How can a binder grip a small surface where greasy side chains, charged groups and exposed backbone lie side by side? That is the problem posed by the helices and strands of this target, an RNA recognition motif, and the binder here is a nanobody. All structures and binding effects below are computed; none is measured.

Target sequence: MVKIFVGGLRPDVSELDLVMYISLYAQVNTIKVVRDKVTKRCKGYAFLEMASQAEAEKAVSMLNGETFSGQVLNIKISEEPAPAPKPYVKASKPYENRRPRS

Starting nanobody: ELQLVESGGGLVQAGGSLTVSCAASGRSFSDYGLAWSRQAPGKERELVAGITDSGNRFYADTVKGRFTISRDNAKNTLYLQMNSLKPEDTAMYYCAAIKISRRRGGEVLEYWGQGTQVTVSG

Modelled complex:
Amino acid sequence: MVKIFVGGLRPDVSELDLVMYISLYAQVNTIKVVRDKVTKRCKGYAFLEMASQAEAEKAVSMLNGETFSGQVLNIKISEEPAPAPKPYVKASKPYENRRPRS
Amino acid sequence: ELQLVESGGGLVQAGGSLTVSCAASGRSFSDYGLAWSRQAPGKERELVAGITDSGNRFYADTVKGRFTISRDNAKNTLYLQMNSLKPEDTAMYYCAAIKISRRRGGEVLEYWGQGTQVTVSG
């Protein structure tokens, strides 16, 4: 599992809409929309666990900088809190912000 | 106008199986993403499973390995096969159809059914 950060989310973001949008391009295993405990409104970001590094990279490549519900998404691969972390990992987030436009 | 009607809910014992269906009318849902959500009494509605128009699938952790989402576009019908049911799966199950337009700023169209009750005893 590879974790990605997804920012640029409206306070009223729908978990369903977000996961379905990303699933058009990459296999998502879990989603966690970060919400205020009292208001239940989104704090502007979510974390997703992608099925693999390749799926995480595809999500970033296809969707970072794209617009979702009127706001521009900021998607990047997170630090890897892998289920089985290695003794040494030089984790990097090499993906640059990329927005295919027509 | 797309209309969604769920069916197949009922009472089932823990460990049992049940299939719920969602029939669409008014237009084809073939270019829509489809999903099941559920709401138990006193809880927020939660996403259970989704399937895109291209066939990519999503499952909530709580149902992975037990539930299977599928669609039959020719019959305009969405299915959820539920196996190894637990009392905590008791909820009203809602069908949704979702269309997302990248060209319109990620605009989302959602349609929802009225729900079908699934009750798991034991």

Numbering runs sequentially along each chain, not by an antibody scheme. Every replacement is made in the nanobody, and each round builds on the running best, initially the starting design.

Round 1 changes alanine 35 to serine, phenylalanine 58 to arginine and isoleucine 100 to phenylalanine. On the target, the old residues touch, respectively, Leu16; Val19, Val28, Thr30 and Ile31; and Tyr21. How does this variant compare with the running best?

Prediction: It probably matches it, and is not kept. The nanobody docks differently, with Arg58 forming a salt bridge to target Asp17 and Phe100 meeting target Glu15, Leu16 and Ile31, so the tie says little about the original pose.

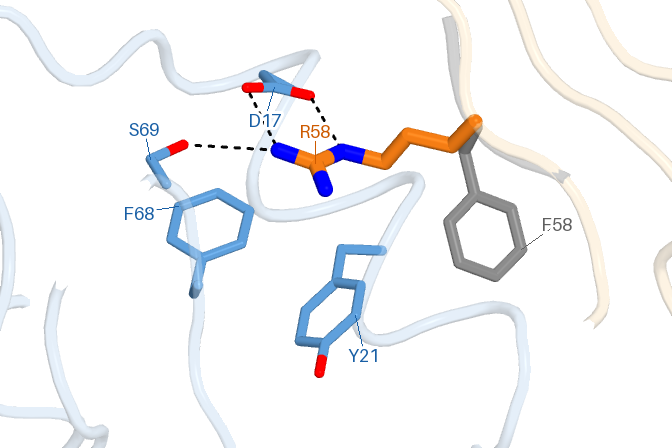
Phenylalanine 58 to arginine, with the old binder overlaid on the new pose, the old side chain gray, the new orange, and target Asp17, Tyr21, Phe68 and Ser69 blue. Only one of the repeated predictions is pictured each time, with dashes for its possible hydrogen bonds; the text counts only contacts that most of the models share.

Round 2 changes isoleucine 100 to glycine in CDR3, removing a side chain that rests on target Tyr21. Does the variant bind less or more avidly?

Prediction: Far less avidly in the model, and it is dropped. No reliable pose emerges, perhaps because glycine both removes hydrophobic surface and loosens the loop.

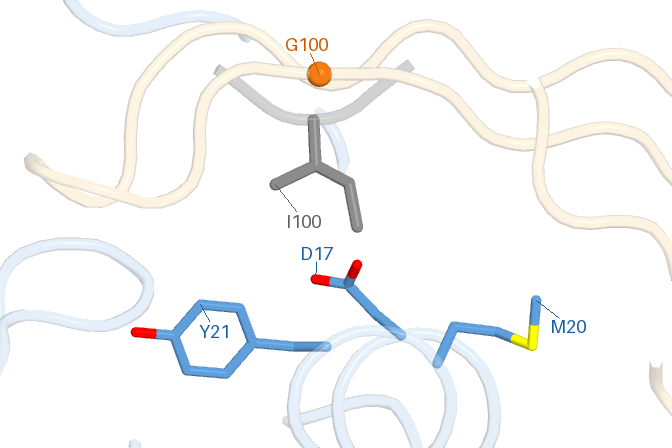
Isoleucine 100 to glycine, beside target Asp17, Met20 and Tyr21.

Round 3 changes glycine 105 to asparagine, where the CDR3 backbone hydrogen-bonds to that of target Ser69 and Gly70. Does this compromise binding?

Prediction: No, it roughly matches the running best, which stays. Asn105 keeps the bond to target Gly70 and exchanges Ser69 for contact with Thr67, apparently an even trade.

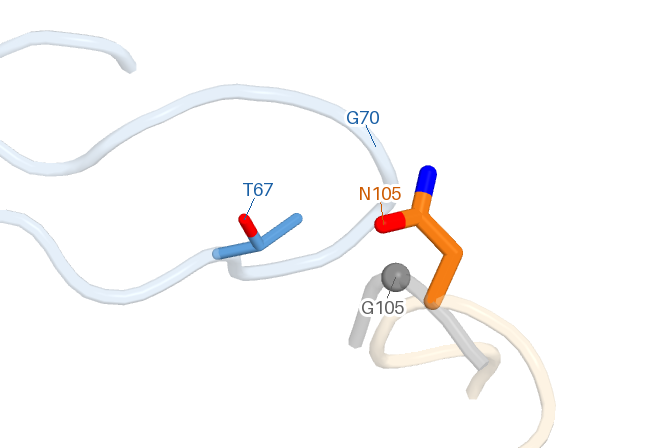
Glycine 105 to asparagine, with the old binder overlaid on the new pose, near target Thr67 and Gly70.

Round 4 changes valine 108 to isoleucine, at a CDR3 position lying against target Asp17. How does the binder fare?

Prediction: Probably about the same, so valine stays. Ile108 also reaches target Phe68, but that contact seems to add little.

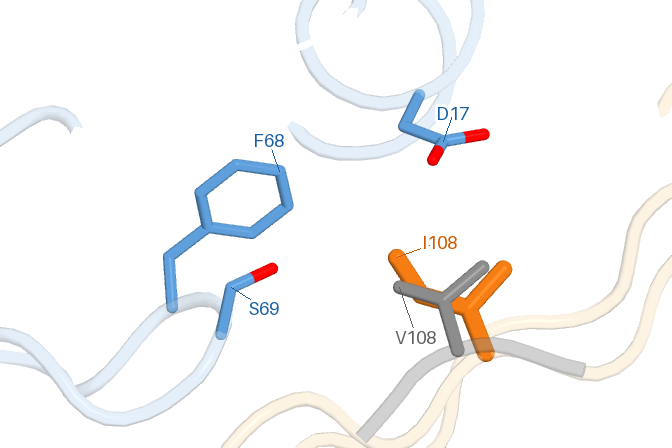
Valine 108 to isoleucine, with target Asp17, Phe68 and Ser69.

Round 5 changes phenylalanine 58 to valine in CDR2, where the ring covers target Val19, Val28, Thr30 and Ile31. Would you expect weaker or stronger binding?

Prediction: Stronger binding is expected, and this becomes the running best. Val58 gives up target Ile31 and the pose shifts. Binder Tyr59 gains a backbone hydrogen bond with target Asn29, as does binder Leu47 with target Glu15, although some CDR3 bonds disappear. The smaller side chain may let CDR2 settle against the target's strand.

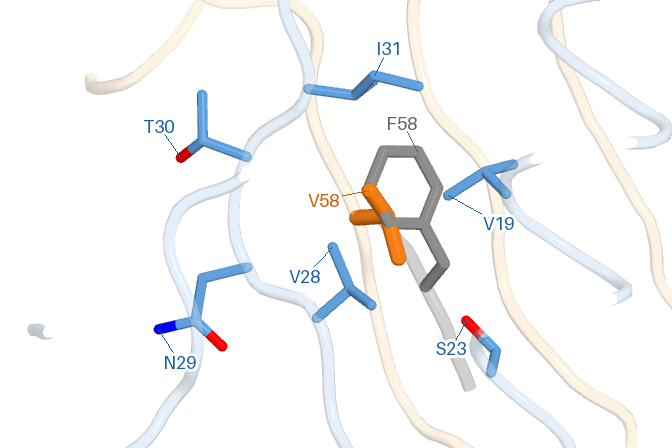
Phenylalanine 58 to valine, among target Val19, Ser23 and Val28 through Ile31.

Round 6 changes glycine 33 to tryptophan, isoleucine 98 to glutamine and glutamate 110 to tyrosine. Gly33 grazes target Met20, Ile98 contacts target Leu16, Asp17 and Met20, and Glu110 sits near the like charge of that aspartate. Does the combination compromise binding?

Prediction: Yes, it is expected to, and it is discarded. In a shifted pose, Trp33 covers target Leu16, Val19 and Met20, and Tyr110 hydrogen-bonds to target Asp17. However, Gln98 retains only Met20 and binder Ile100 leaves target Tyr21. Lost CDR3 packing may outweigh the gains, though no single replacement can be blamed.

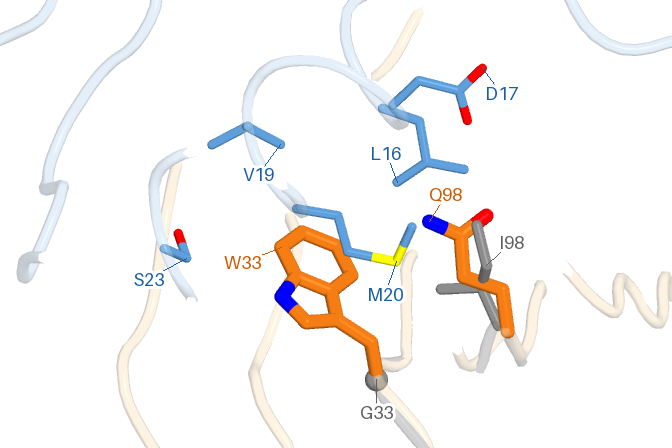
Glycine 33 to tryptophan and isoleucine 98 to glutamine, with the old binder overlaid on the new pose, near target Leu16, Asp17, Val19, Met20 and Ser23.

Round 7 changes glycine 33 to glutamine, tyrosine 59 to phenylalanine and glutamate 110 to valine. Gly33 and Glu110 neighbor target Met20 and Asp17, while Tyr59 pairs backbones with target Asn29 and Ile31. How does this variant compare?

Prediction: It probably falls far below the running best, and is dropped. Without a dependable pose, contacts cannot explain why.

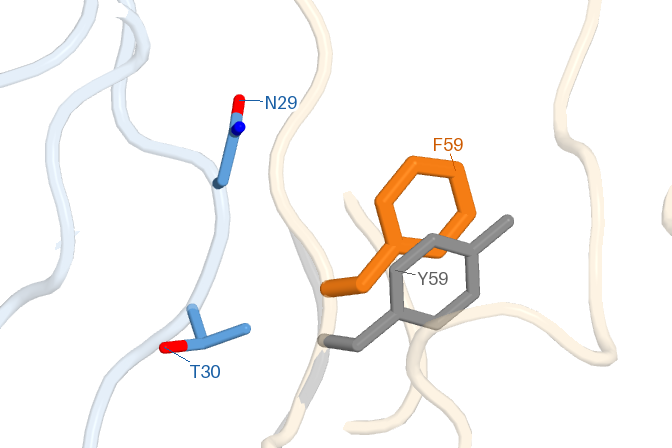
Tyrosine 59 to phenylalanine, beside target Asn29 and Thr30.

Round 8 changes isoleucine 100 to valine, trimming a side chain that now touches target Met20 and Tyr21. Is binding less or more avid?

Prediction: Less avid, as modelled, so isoleucine stays. Val100 touches both residues and target Leu24 too, so the contacts do not explain the loss; valine may simply fill the space less well.

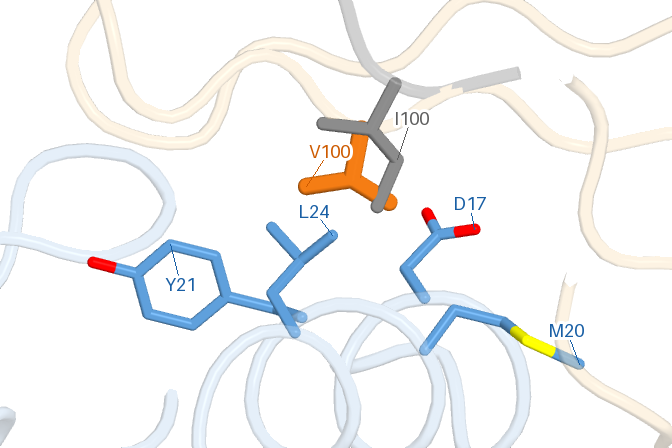
Isoleucine 100 to valine, with target Asp17, Met20, Tyr21 and Leu24.

Round 9 changes tyrosine 59 to serine, where CDR2 pairs with the backbone of target Asn29 and Ile31. Does binding suffer?

Prediction: No, it comes out level, and the running best stands. Ser59 makes the same bonds, plausibly because they need only main-chain atoms.

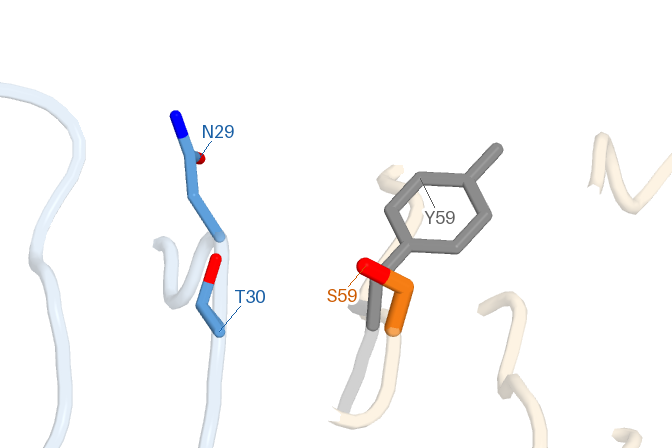
Tyrosine 59 to serine, beside target Asn29 and Thr30.

Round 10 changes glycine 50 to alanine, at a CDR2 position that just brushes target Met20. What effect does this have?

Prediction: It probably outperforms the running best, and is carried forward. Ala50 lightly touches target Val19 and Met20, and binder Val58 gains contact with target Asn29. The methyl group may fill a small gap or steady the binder's strand.

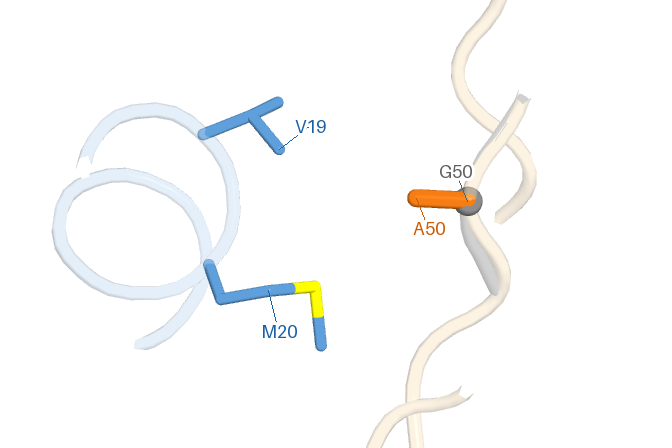
Glycine 50 to alanine, facing target Val19 and Met20.

Round 11 changes tyrosine 59 to serine with Ala50 in place, the tyrosine still pairing with target Asn29 and Ile31. Does the variant bind less or more avidly?

Prediction: About equally in the model, and it is not adopted. The backbone bonds again survive, suggesting that the ring is dispensable.

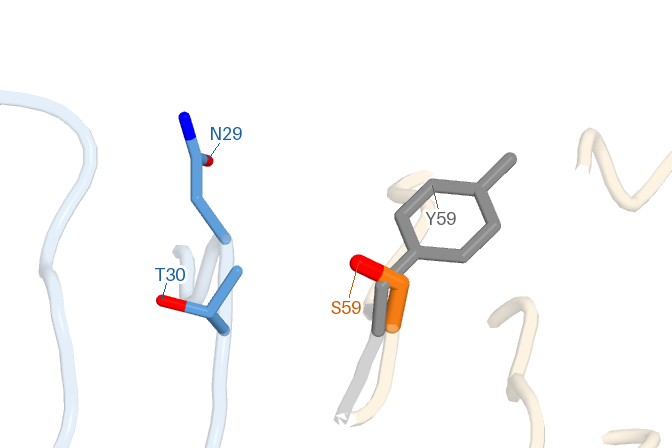
Tyrosine 59 to serine, with target Asn29 and Thr30.

Round 12 changes alanine 35 to serine alone, where CDR1 sits against target Leu16. Does this weaken binding?

Prediction: Yes, weaker binding is expected, so alanine stays. Ser35 still meets the leucine, and binder Arg104 gains a salt bridge to target Glu66. The likely cost is taking a hydroxyl out of water and placing it against hydrocarbon.

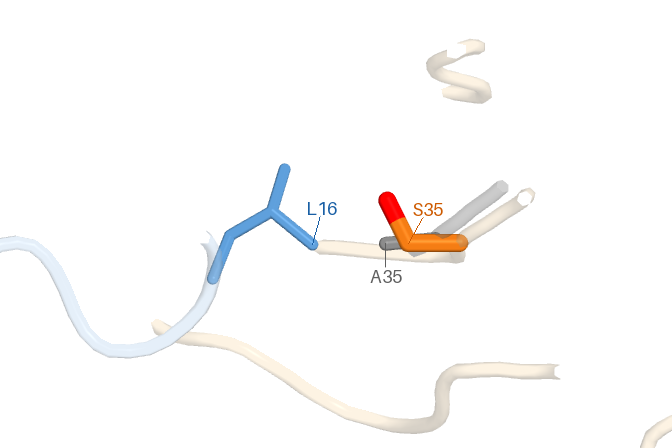
Alanine 35 to serine, against target Leu16.

Round 13 changes tyrosine 59 to serine, arginine 104 to serine and glutamate 107 to serine. Tyr59 pairs with target Asn29 and Ile31, while neither CDR3 residue has a lasting target contact. How does the combination perform?

Prediction: It probably beats the running best, and all three replacements are kept. Ser59 preserves the pairing, Ser104 bonds backbone to backbone with target Ser69, and Ser107 grazes target Asp17. Since Ser59 alone is neutral, the CDR3 changes likely matter, though their effects cannot be separated.

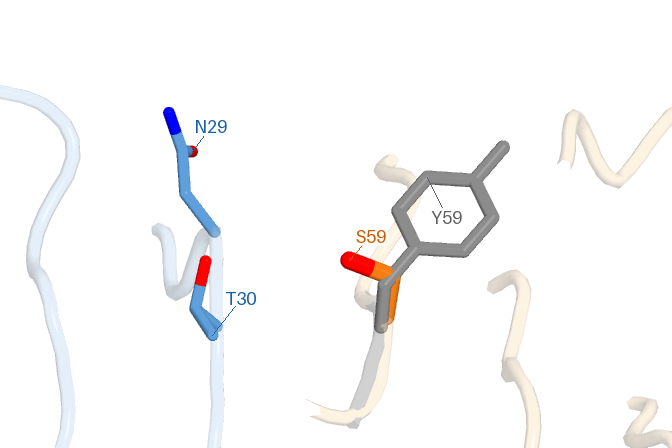
Tyrosine 59 to serine, next to target Asn29 and Thr30.

Round 14 changes serine 59 to tyrosine, restoring the ring at the pairing with target Asn29 and Ile31. Is binding looser or tighter?

Prediction: Neither, as computed, so serine stays. The pairing persists and binder Ile98 regains target Asp17. Again, the backbone seems to be what counts here.

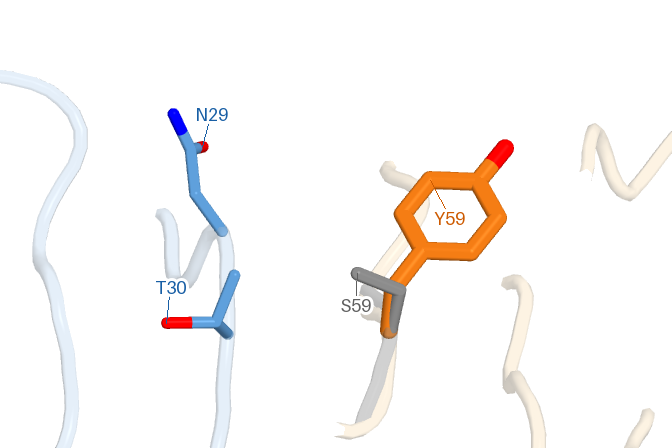
Serine 59 to tyrosine, beside target Asn29 and Thr30.

Round 15 changes arginine 102 to phenylalanine, where CDR3 leans on target Leu24. Does this compromise binding?

Prediction: Yes, modelled binding weakens, and arginine stays. Phe102 touches both Leu24 and Tyr25 of the target, so lost packing is no explanation. A flexible, charged side chain may better suit a position that could be partly exposed.

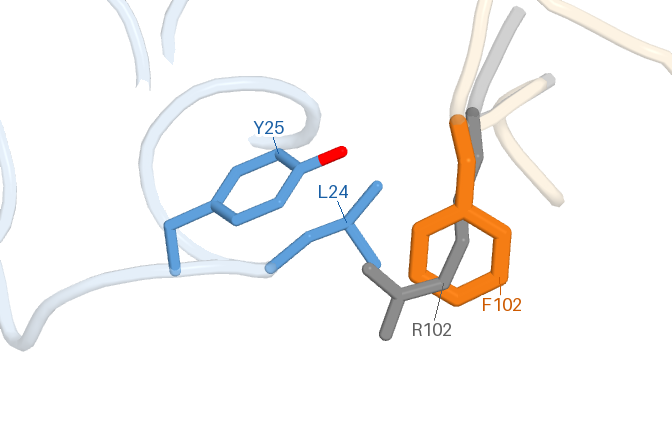
Arginine 102 to phenylalanine, with target Leu24 and Tyr25.

Round 16 changes isoleucine 100 to tyrosine. The isoleucine now nestles among target Asp17, Met20, Tyr21 and Leu24. How does the variant compare?

Prediction: It probably underperforms the running best, and is dropped. Tyr100 loses the aspartate but keeps the other contacts. In this pose, the target helix appears to prefer isoleucine's shape to both smaller and larger alternatives.

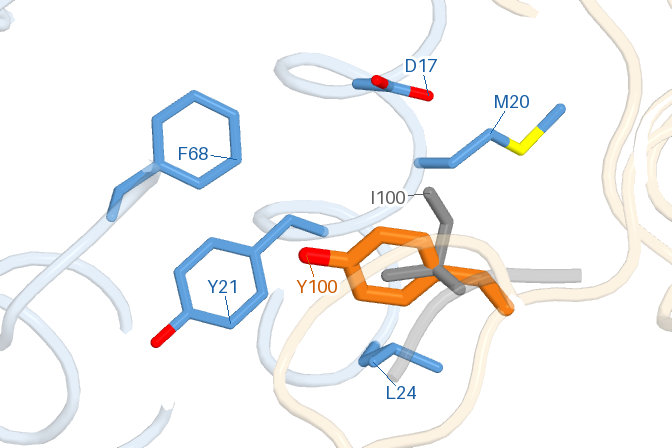
Isoleucine 100 to tyrosine, among target Asp17, Met20, Tyr21, Leu24 and Phe68.

Round 17 changes arginine 57 to lysine, valine 58 to phenylalanine and serine 59 to tyrosine. Arg57 skims target Val28 and Asn29, Val58 contacts those plus Val19 and Thr30, and Ser59 pairs with target Asn29 and Ile31. Would you expect less or more avid binding?

Prediction: Far less avid binding is expected, and the running best stands. Phe58 reaches target Ile31, but binder Tyr59 and Asp61 lose their backbone bonds to that strand. Together with round 5, this suggests that the bulky ring holds the strands apart, although this round does not isolate it.

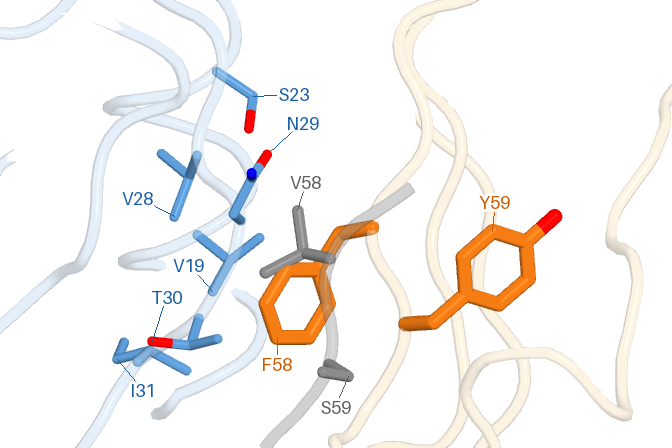
Valine 58 to phenylalanine and serine 59 to tyrosine, near target Val19, Ser23 and Val28 through Ile31.

Round 18 changes threonine 52 to asparagine, serine 104 to alanine and glycine 106 to lysine. Thr52 rests on target Met20, Ser104 bonds to the backbone of target Ser69, and Gly106 brushes target Asp17. Does binding suffer?

Prediction: Yes, it is expected to, and the variant is discarded. All three new residues make only glancing contacts, though binder Arg102 gains a hydrogen bond to target Tyr25. Either the looser packing or the lost backbone bond could be responsible.

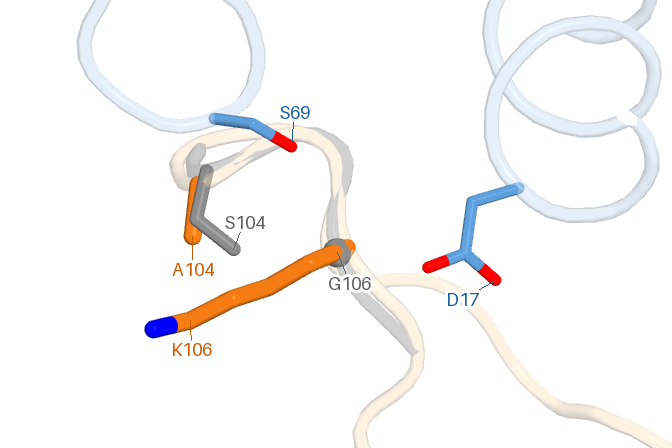
Serine 104 to alanine and glycine 106 to lysine, near target Asp17 and Ser69.

The overall best is the round 13 design, carrying Ala50, Val58, Ser59, Ser104 and Ser107. It is predicted to bind far better than the start, with a confidently modelled interface.

Final nanobody: ELQLVESGGGLVQAGGSLTVSCAASGRSFSDYGLAWSRQAPGKERELVAAITDSGNRVSADTVKGRFTISRDNAKNTLYLQMNSLKPEDTAMYYCAAIKISRRSGGSVLEYWGQGTQVTVSG

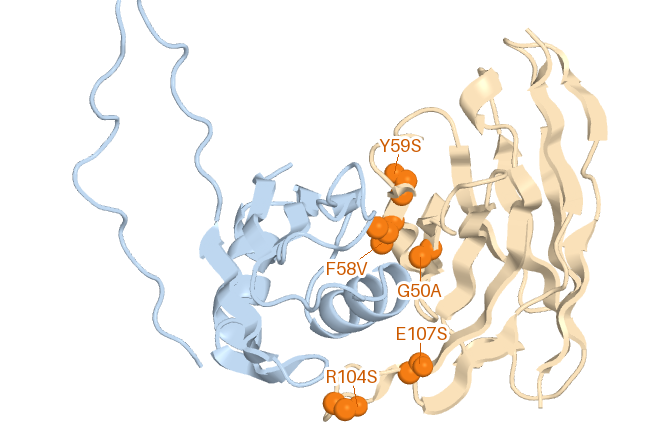
The final complex, with the target pale blue, the binder pale orange and side chains that differ from the start as orange spheres.

The predictions favor a binder that combines backbone pairing with well-fitted hydrophobic packing. Binder positions 59 and 61 pair with the target strand at Asn29 and Ile31, apparently helped by a compact valine at 58 and an alanine at 50; serine and tyrosine serve equally at 59. Against the target helix, binder Ala35, Ile98 and Trp112 cover Leu16, while binder Ile100 fits among Met20, Tyr21 and Leu24. Elsewhere in CDR3, the predictions favor arginine at 102 and, taken together, serines at 104 and 107.

In this pose they disfavor a phenylalanine at binder position 58 or 102, a hydroxyl at 35, and shrinking or enlarging Ile100. An added contact alone is no assurance of better predicted binding.